The target is an EsaB/YukD family protein from an unclassified Bacillota bacterium, and the sequence used may represent a single domain. The binding site spans β-strands, an adjoining helical surface and nearby loops. The binder is a 121-residue nanobody, numbered sequentially along its chain rather than by an antibody convention. All structures and binding effects described here are computed, and none has been measured.

Target sequence: MNSEKILIEINVAGVNRSFDCIVPRTLPARLLCRGFLELVEQSMGIPFGSYRQALLMSERTGRILSPEQTLDDADIDSGDTLYLV

Starting nanobody: QVQLQESGGGLVQAGGSLRLSCAASGTIDSTNAMGWYRQAPGKEREFVAAITSSGTTLYADSVKGRFTISRDNAKNTVYLQMNSLKPEDTAVYYCAVFIPLNGFFLFEKYWGQGTQVTVSS

Predicted complex (target, then binder):
């Protein structure tokens, strides 16, 4: 399957909250992290100081995505969950 | 406020077909993505399929080729055609609507009550 977008879930481990994201397959992990943190902090007023250097980890594989990996590079597809660690 | 009404579940033999429907009403329209999730006993809820307002479809690998999601924008209704059903497809199927948040197209989900699908071997 080669859809340009995928539907994933991001779980913010520290607060046990989950959010759904429809994002391009070619989105680098660093941009996903940055955009996600900005939105959640603005919307919920949660201080994310401890997440300043946050990384994404695949639930399915247990591997941490490097900042420059795209979701395709990391073999992430619709239905996958990522943890913000 | 959103109301979701699922229908079409039931008991079916392996290899059979079912068509699920979900009508949405309230503060939602054809610009919201909609989809289906399922939860089998003793398992976590899992994604099945979604369809965007533009008609883009997304599927979990486990159902590709067997399930087809579609929507009728005039009725705010999403359908899941399930063919070649297997006992592993037995689950409560939940309709979902995705409510956009600001930013990178992040969403929150709103759930229906679920409809039981049971596939006998």
């Amino acid at each position: 399957m080669n859809s340009e977008k995928i539907l994933i879930e991001i779980n913010v481990a520290g607060v046990n909250r989950s959010f759904d994201c429809i994002v391009p397959r070619t989105l680098p992990a660093r941009l996903l992290c940055r955009g996600f943190l900005e939105l959640v902090e603005q919307s919920m007023g949660i201080p994310f100081g401890s997440y300043r250097q946050a990384l994404l980890m695949s639930e399915r594989t247990g591997r941490i995505l490097s900042p420059e990996q795209t979701l395709d590079d990391a073999d992430i597809d619709s239905g996958d969950t990522l943890y913000l660690v | 406020q959103v109301q979701l009404q699922e229908s079409g579940g039931g008991l079916v033999q392996a290899g059979g077909s079912l068509r699920l429907s979900c009508a949405a009403s309230g503060t939602i329209d054809s610009t919201n993505a909609m989809g289906w999730y399922r939860q089998a006993p003793g398992k976590e809820r899992e994604f099945v399929a979604a369809i965007t307002s533009s008609g883009t479809t997304l599927y979990a690998d486990s159902v590709k080729g067997r399930f087809t999601i579609s929507r009728d924008n005039a009725k705010n209704t999403v359908y899941l055609q399930m063919n070649s059903l297997k006992p592993e497809d037995t689950a409560v199927y939940y309709c979902a609507v995705f409510i956009p948040l600001n930013g990178f197209f992040l969403f929150e989900k709103y759930w229906g009550q679920g409809t039981q699908v049971t596939v006998s071997s």

Substitutions are always made in the nanobody, and each trial is built on and compared with the current lead, initially the starting design.

Trial 1 changes Leu58 to Asn in CDR2 and Phe98 to His in CDR3. Leu58 lies against target Lys5, Ile6 and Leu7, and Phe98 against Leu7 and Asp20. Predicted affinity decreases. The variant has no reliable placement on the target, so its contacts are unknown. Polar groups may cover Leu7 poorly, although the two substitutions cannot be separated.

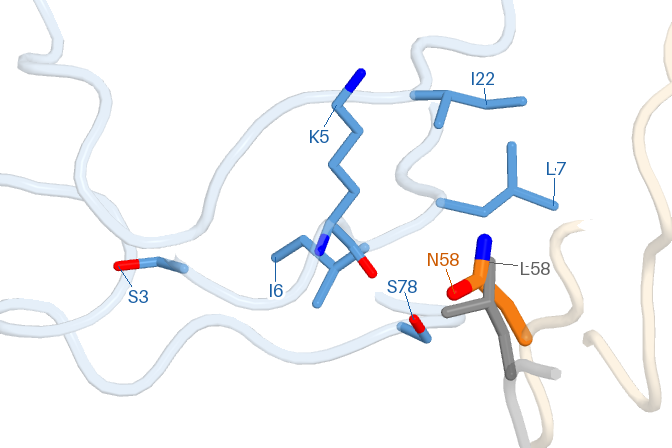
Leu58 to Asn near target Lys5, Ile6, Leu7 and Ile22, with the old side chain gray, the new one orange and target residues blue. Dashes in these pictures mark polar contacts in a single prediction; some don't hold up in repeat predictions, and the text doesn't count them.

Trial 2 changes Phe104 to Leu and Phe105 to Tyr in CDR3. Phe104 has no consistent target contact, and Phe105 only grazes Cys21 and Ile22. Predicted affinity is essentially unchanged, and neither substitution is kept. Leu104 stays unengaged, while Tyr105 meets target Val23 and forms a main-chain hydrogen bond with Ile22, without evident benefit.

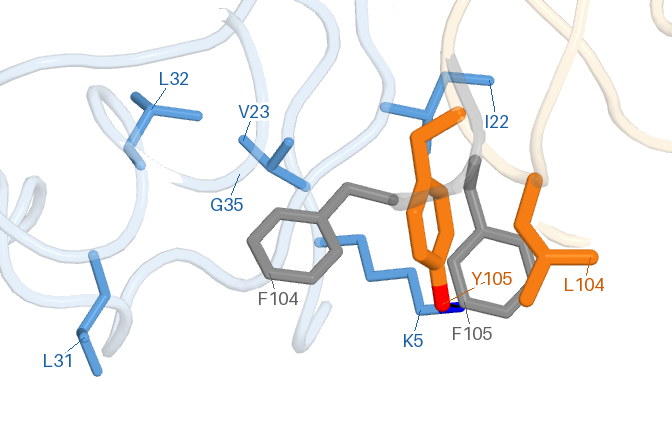
Phe104 to Leu and Phe105 to Tyr, with target Ile22, Val23, Leu32 and Gly35.

Trial 3 changes the same lightly engaged Phe105 to Ile. The variant comes out level in the prediction and is not retained. Ile105 bonds to target Ile22 through the backbone and touches Leu39, while nanobody Asn102 reaches Leu39 and hydrogen-bonds to Gln42 and Ser43. Why these additions bring no gain is unclear.

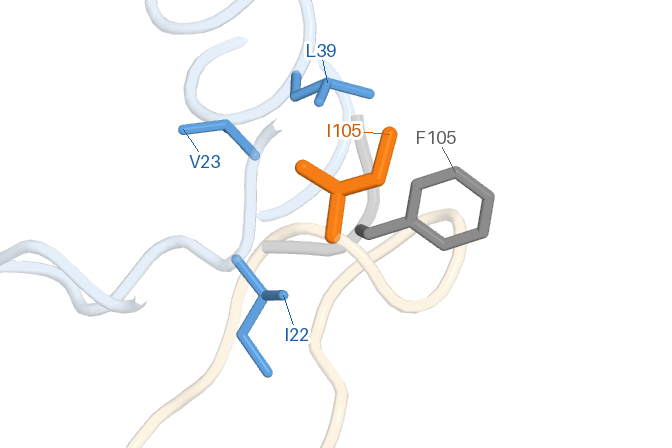
Phe105 to Ile, with target Ile22, Val23 and Leu39.

Trial 4 changes Leu58 to Phe and Phe98 to Leu, at the positions covering target Lys5 to Leu7 and Asp20. The pair is expected to enhance affinity greatly and becomes the current lead. Phe58 keeps the leucine's contacts and extends to Ile22, Leu98 still meets Leu7 and Asp20, and nanobody Lys109 gains a salt bridge with Glu9. Moving the ring probably improves the hydrophobic fit across the strands, but neither substitution can be credited alone.

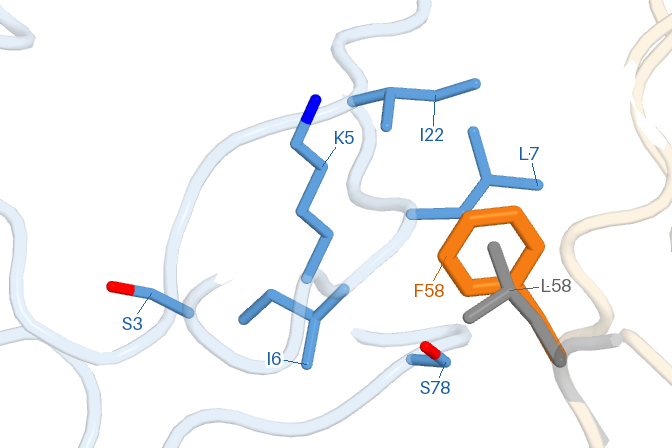
Leu58 to Phe, with target Lys5, Ile6, Leu7 and Ile22.

Trial 5 changes Thr52 to Ser in CDR2 and Phe107 to Asp in CDR3. Thr52 brushes target Ile22, whereas Phe107 rests on Asp20 and Ile22 and pairs its backbone with that of Asp20. Predicted affinity decreases sharply, and no dependable binding mode emerges. Replacing a ring with a carboxylate beside the acidic Asp20 is a plausible cause, though Ser52 may contribute.

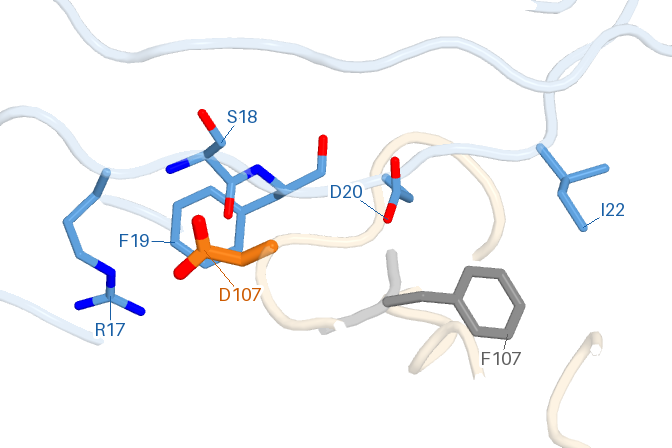
Phe107 to Asp, superimposed on the current lead's pose, with target Arg17, Phe19, Asp20 and Ile22.

Trial 6 changes Tyr59, a CDR2 residue in marginal contact with target Ser78, to Arg. The prediction shows no appreciable difference, and the current lead stands. Arg59 finds no lasting partner, suggesting that this side chain is peripheral.

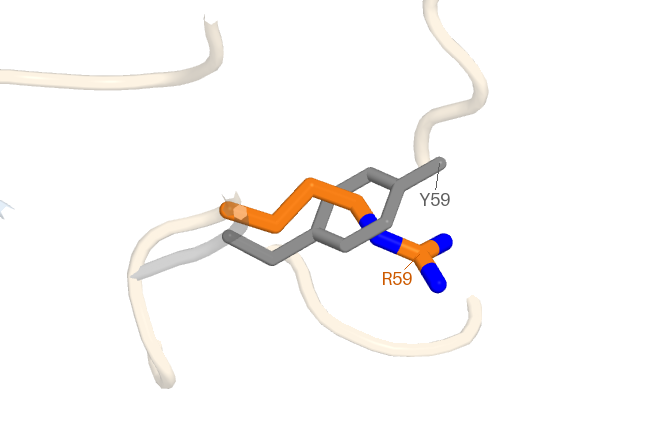
Tyr59 to Arg, with no target residue close enough to be drawn.

Trial 7 changes Phe107 to Leu and Glu108 to Leu. Phe107 sits on target Asp20 and Ile22, and Glu108 skims Arg17. The variant comes out far behind in the prediction. The nanobody shifts, leaving Leu107 scarcely touching Asp20 and Leu108 unengaged. Framework Tyr37 gains a hydrogen bond to Asp20, but Leu98 leaves Leu7, Leu101 leaves Phe19, and Phe105 loses the backbone bond to Ile22 it has in the current lead. CDR3 appears to be partly unseated.

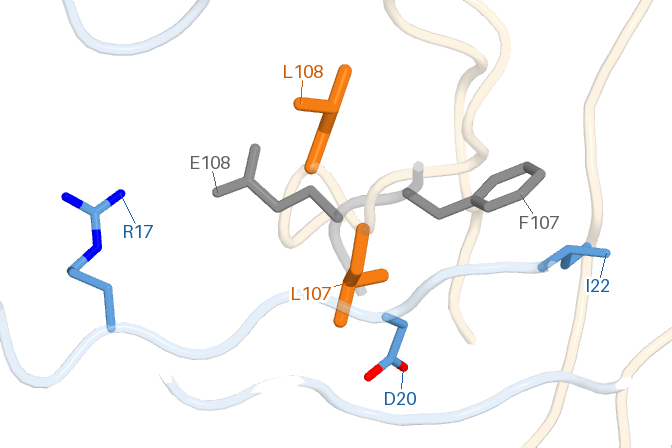
Phe107 to Leu and Glu108 to Leu, with target Arg17, Asp20 and Ile22.

Trial 8 changes Ala50 to Met in CDR2 and Leu98 to Thr. Ala50 lightly touches target Leu7, and Leu98 contacts Leu7 and Asp20. Together they are expected to reduce affinity greatly, and the complex cannot be modelled with confidence. Methionine may crowd Leu7, or the shorter, polar threonine may leave it poorly covered.

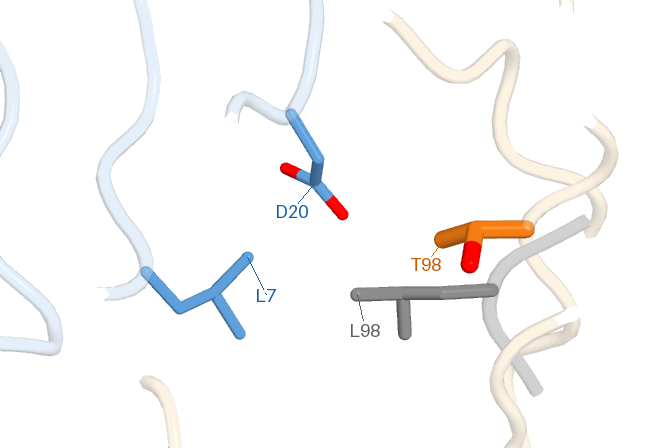
Leu98 to Thr, with target Leu7 and Asp20.

Trial 9 changes Phe58, which spans target Lys5, Ile6, Leu7 and Ile22, to Trp. A large decrease in predicted affinity follows. Trp58 hydrogen-bonds to the Lys5 backbone and lies against Ile6, Leu7, Ile22 and Ser78. These contacts do not explain the loss, though the larger indole may fit less comfortably.

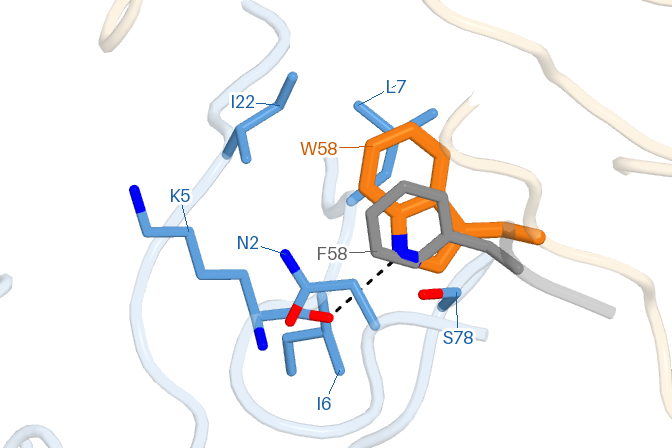
Phe58 to Trp, with target Lys5, Ile6, Leu7, Ile22 and Ser78.

Trial 10 changes only Phe107, on target Asp20 and Ile22, to Leu. This is expected to reduce affinity substantially. Leu107 preserves the local contacts, and hydrogen bonds appear from nanobody Tyr37 to Asp20 and between the backbones of Phe104 and Ile22. However, Leu98 releases Leu7 and Asp20, and Leu101 releases Phe19. The ring probably supports the surrounding loop, and its removal could suffice to explain trial 7.

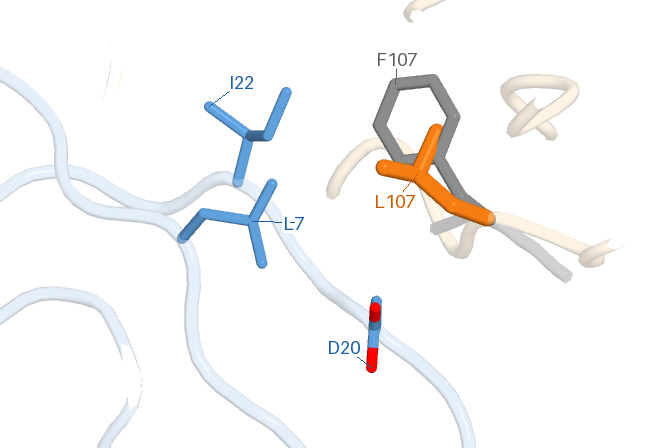
Phe107 to Leu, with target Leu7, Asp20 and Ile22.

Trial 11 changes Phe105 to Asn and Phe107 to Leu. Their backbones pair with target Ile22 and Asp20, respectively. The prediction puts this variant far behind. Asn105 touches Ile22 and hydrogen-bonds to its backbone, Leu107 keeps the local contacts, and nanobody Phe104 reaches Leu39, but Leu101 again loses Phe19. Leu107 alone carries a large predicted penalty, so little can be concluded about Asn105.

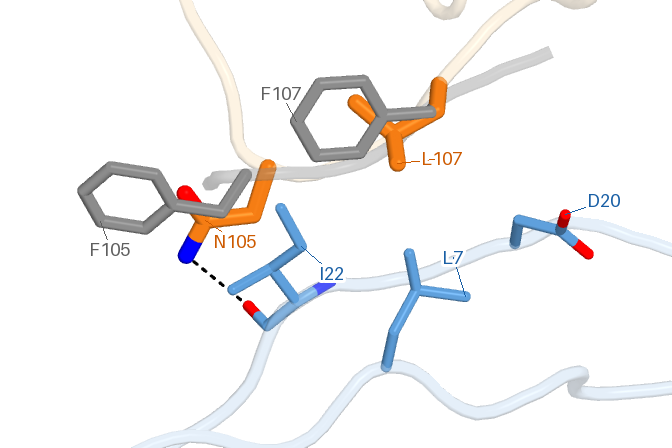
Phe105 to Asn and Phe107 to Leu, with target Leu7, Asp20 and Ile22.

Trial 12 changes Lys109 to Arg in CDR3. The lysine forms salt bridges with target Glu9 and Asp20 and also leans on Asp20. Predicted affinity increases, and Arg109 joins the current lead. Both salt bridges persist, while nanobody Glu108 gains one with Arg17 and Phe105 meets Val23. The broad guanidinium group may span the two carboxylates better than the lysine amine does.

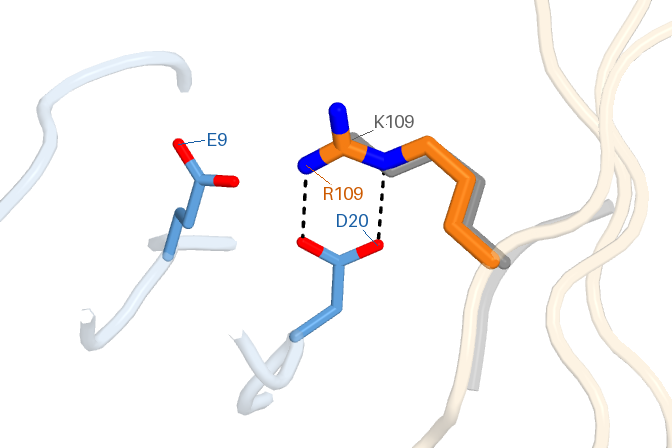
Lys109 to Arg, with target Glu9 and Asp20.

Trial 13 changes Ala50, at the edge of target Leu7, to His. Predicted affinity decreases markedly. His50 presses against Leu7 as nanobody Leu98 withdraws from it. Crowding by a bulky, polar ring is a reasonable inference, consistent with the result for the Met50 variant.

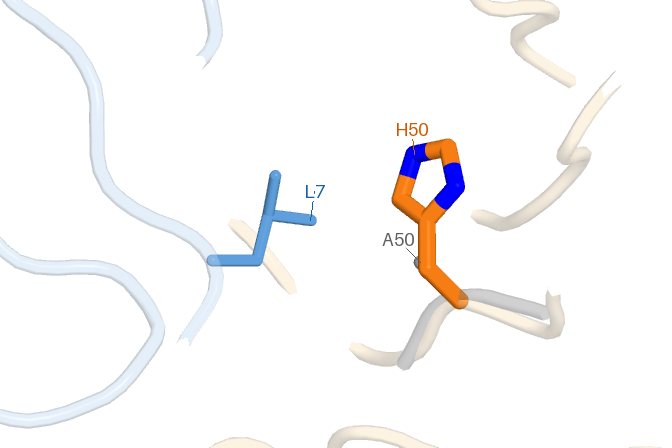
Ala50 to His, with target Leu7.

Trial 14 changes Phe104 to Gly and Leu106 to Val in CDR3. Phe104 lacks a stable partner, and Leu106 now contacts target Phe19, Phe36 and Val40. The variant comes out ahead in the prediction, and both substitutions are carried forward. Gly104 grazes Leu39, and Val106 sits among Phe19, Cys21, Phe36 and Leu39. Nanobody Phe105 gains Cys21 and Gly35, and Tyr37 hydrogen-bonds to Asp20, although Leu98 leaves Leu7. The smaller residues may together let the loop settle between strand and helix.

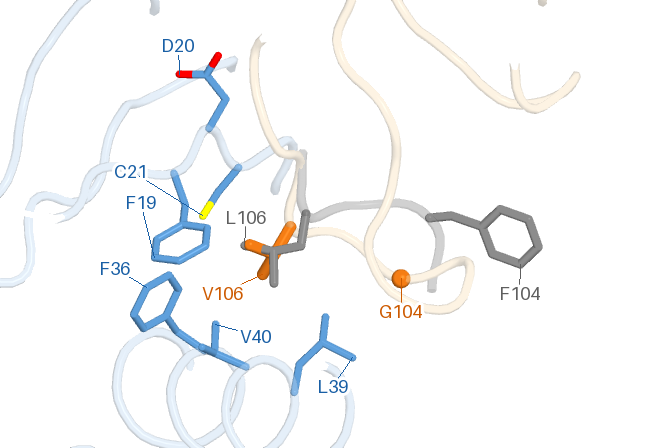
Phe104 to Gly and Leu106 to Val, with target Phe19, Cys21, Phe36, Leu39 and Val40.

Trial 15 changes Gly104 to Phe and Phe105 to Met. Gly104 just reaches target Leu39, while Phe105 contacts Cys21, Val23, Gly35, Phe36 and Leu39 and pairs with the Ile22 backbone. The pair is expected to reduce affinity and is discarded. Phe104 is unengaged, and Met105 keeps only Val23 and the backbone bond. Leu98 regains Leu7, but the Tyr37 bond and Arg109 packing at Asp20 disappear. Lost contact with the helix is a likely cause, and either substitution could be responsible.

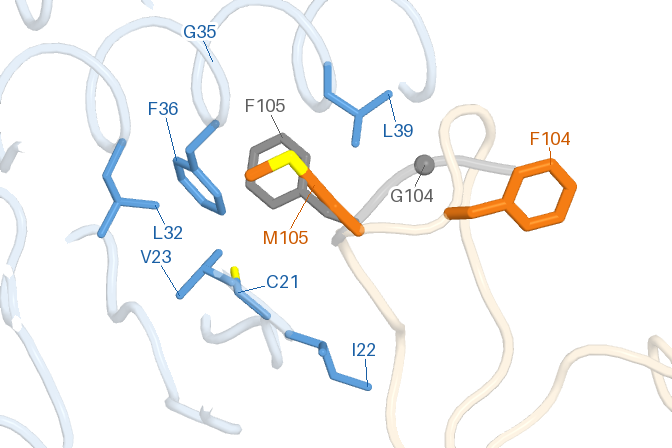
Gly104 to Phe and Phe105 to Met, with target Cys21, Val23, Gly35, Phe36 and Leu39.

Trial 16 changes Gly103 to Pro and Phe107 to Tyr. Gly103 makes no regular contact, and Phe107 covers target Asp20 and Ile22. Predicted affinity holds steady, so the current lead is retained. Pro103 brushes Leu39, and Tyr107 reproduces the phenylalanine's contacts, supporting a preference for a ring here. Nanobody Asn102 gains Ser43 and Phe105 gains Leu32, perhaps offsetting reduced contact with Asp20 and Cys21.

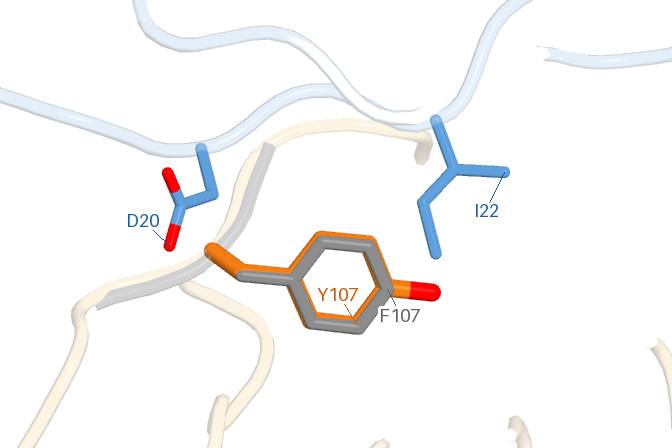
Phe107 to Tyr, with target Asp20 and Ile22.

The best design overall is that of trial 14, carrying Phe58, Leu98, Gly104, Val106 and Arg109. Its interface is modelled with confidence, and its predicted affinity far exceeds that of the start.

Final nanobody: QVQLQESGGGLVQAGGSLRLSCAASGTIDSTNAMGWYRQAPGKEREFVAAITSSGTTFYADSVKGRFTISRDNAKNTVYLQMNSLKPEDTAVYYCAVLIPLNGGFVFERYWGQGTQVTVSS

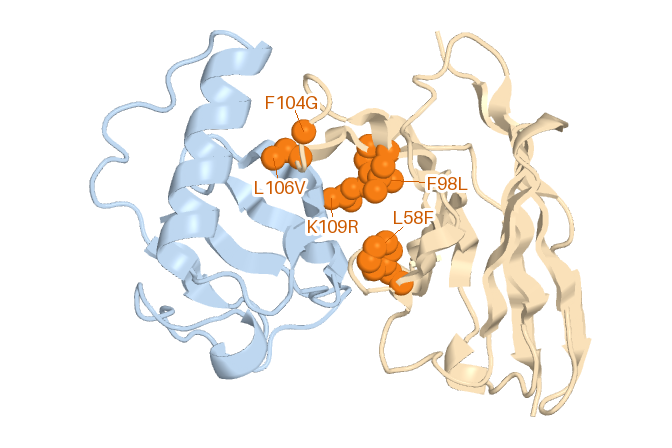
The final complex, with the target pale blue, the nanobody pale orange and side chains that differ from the start as orange spheres.

For this target, the predictions favor hydrophobic side chains of well-matched size. Target Leu7 and its neighbors suit nanobody Phe47 and Phe58, with Leu98 nearby and a small residue at 50. CDR3 pairs with the target strand through the backbones of residues 105 and 107, and position 107 prefers Phe or Tyr. The surface around target Phe19, Cys21, Phe36 and Leu39 accommodates Leu101, Phe105 and Val106, with Gly at 104. Acidic target residues call for positive partners: Arg109 for Glu9 and Asp20, and the unvaried framework Lys64 for Asp77.

The predictions argue against Trp at 58, His at 50 and Leu at 107. On evidence from paired substitutions only, they also discourage Met at 50, Asp at 107, polar residues at 58 and 98, and Phe104 with Met105. Added hydrogen bonds do not reliably raise predicted affinity, so preserving the fit of CDR3 appears to matter more.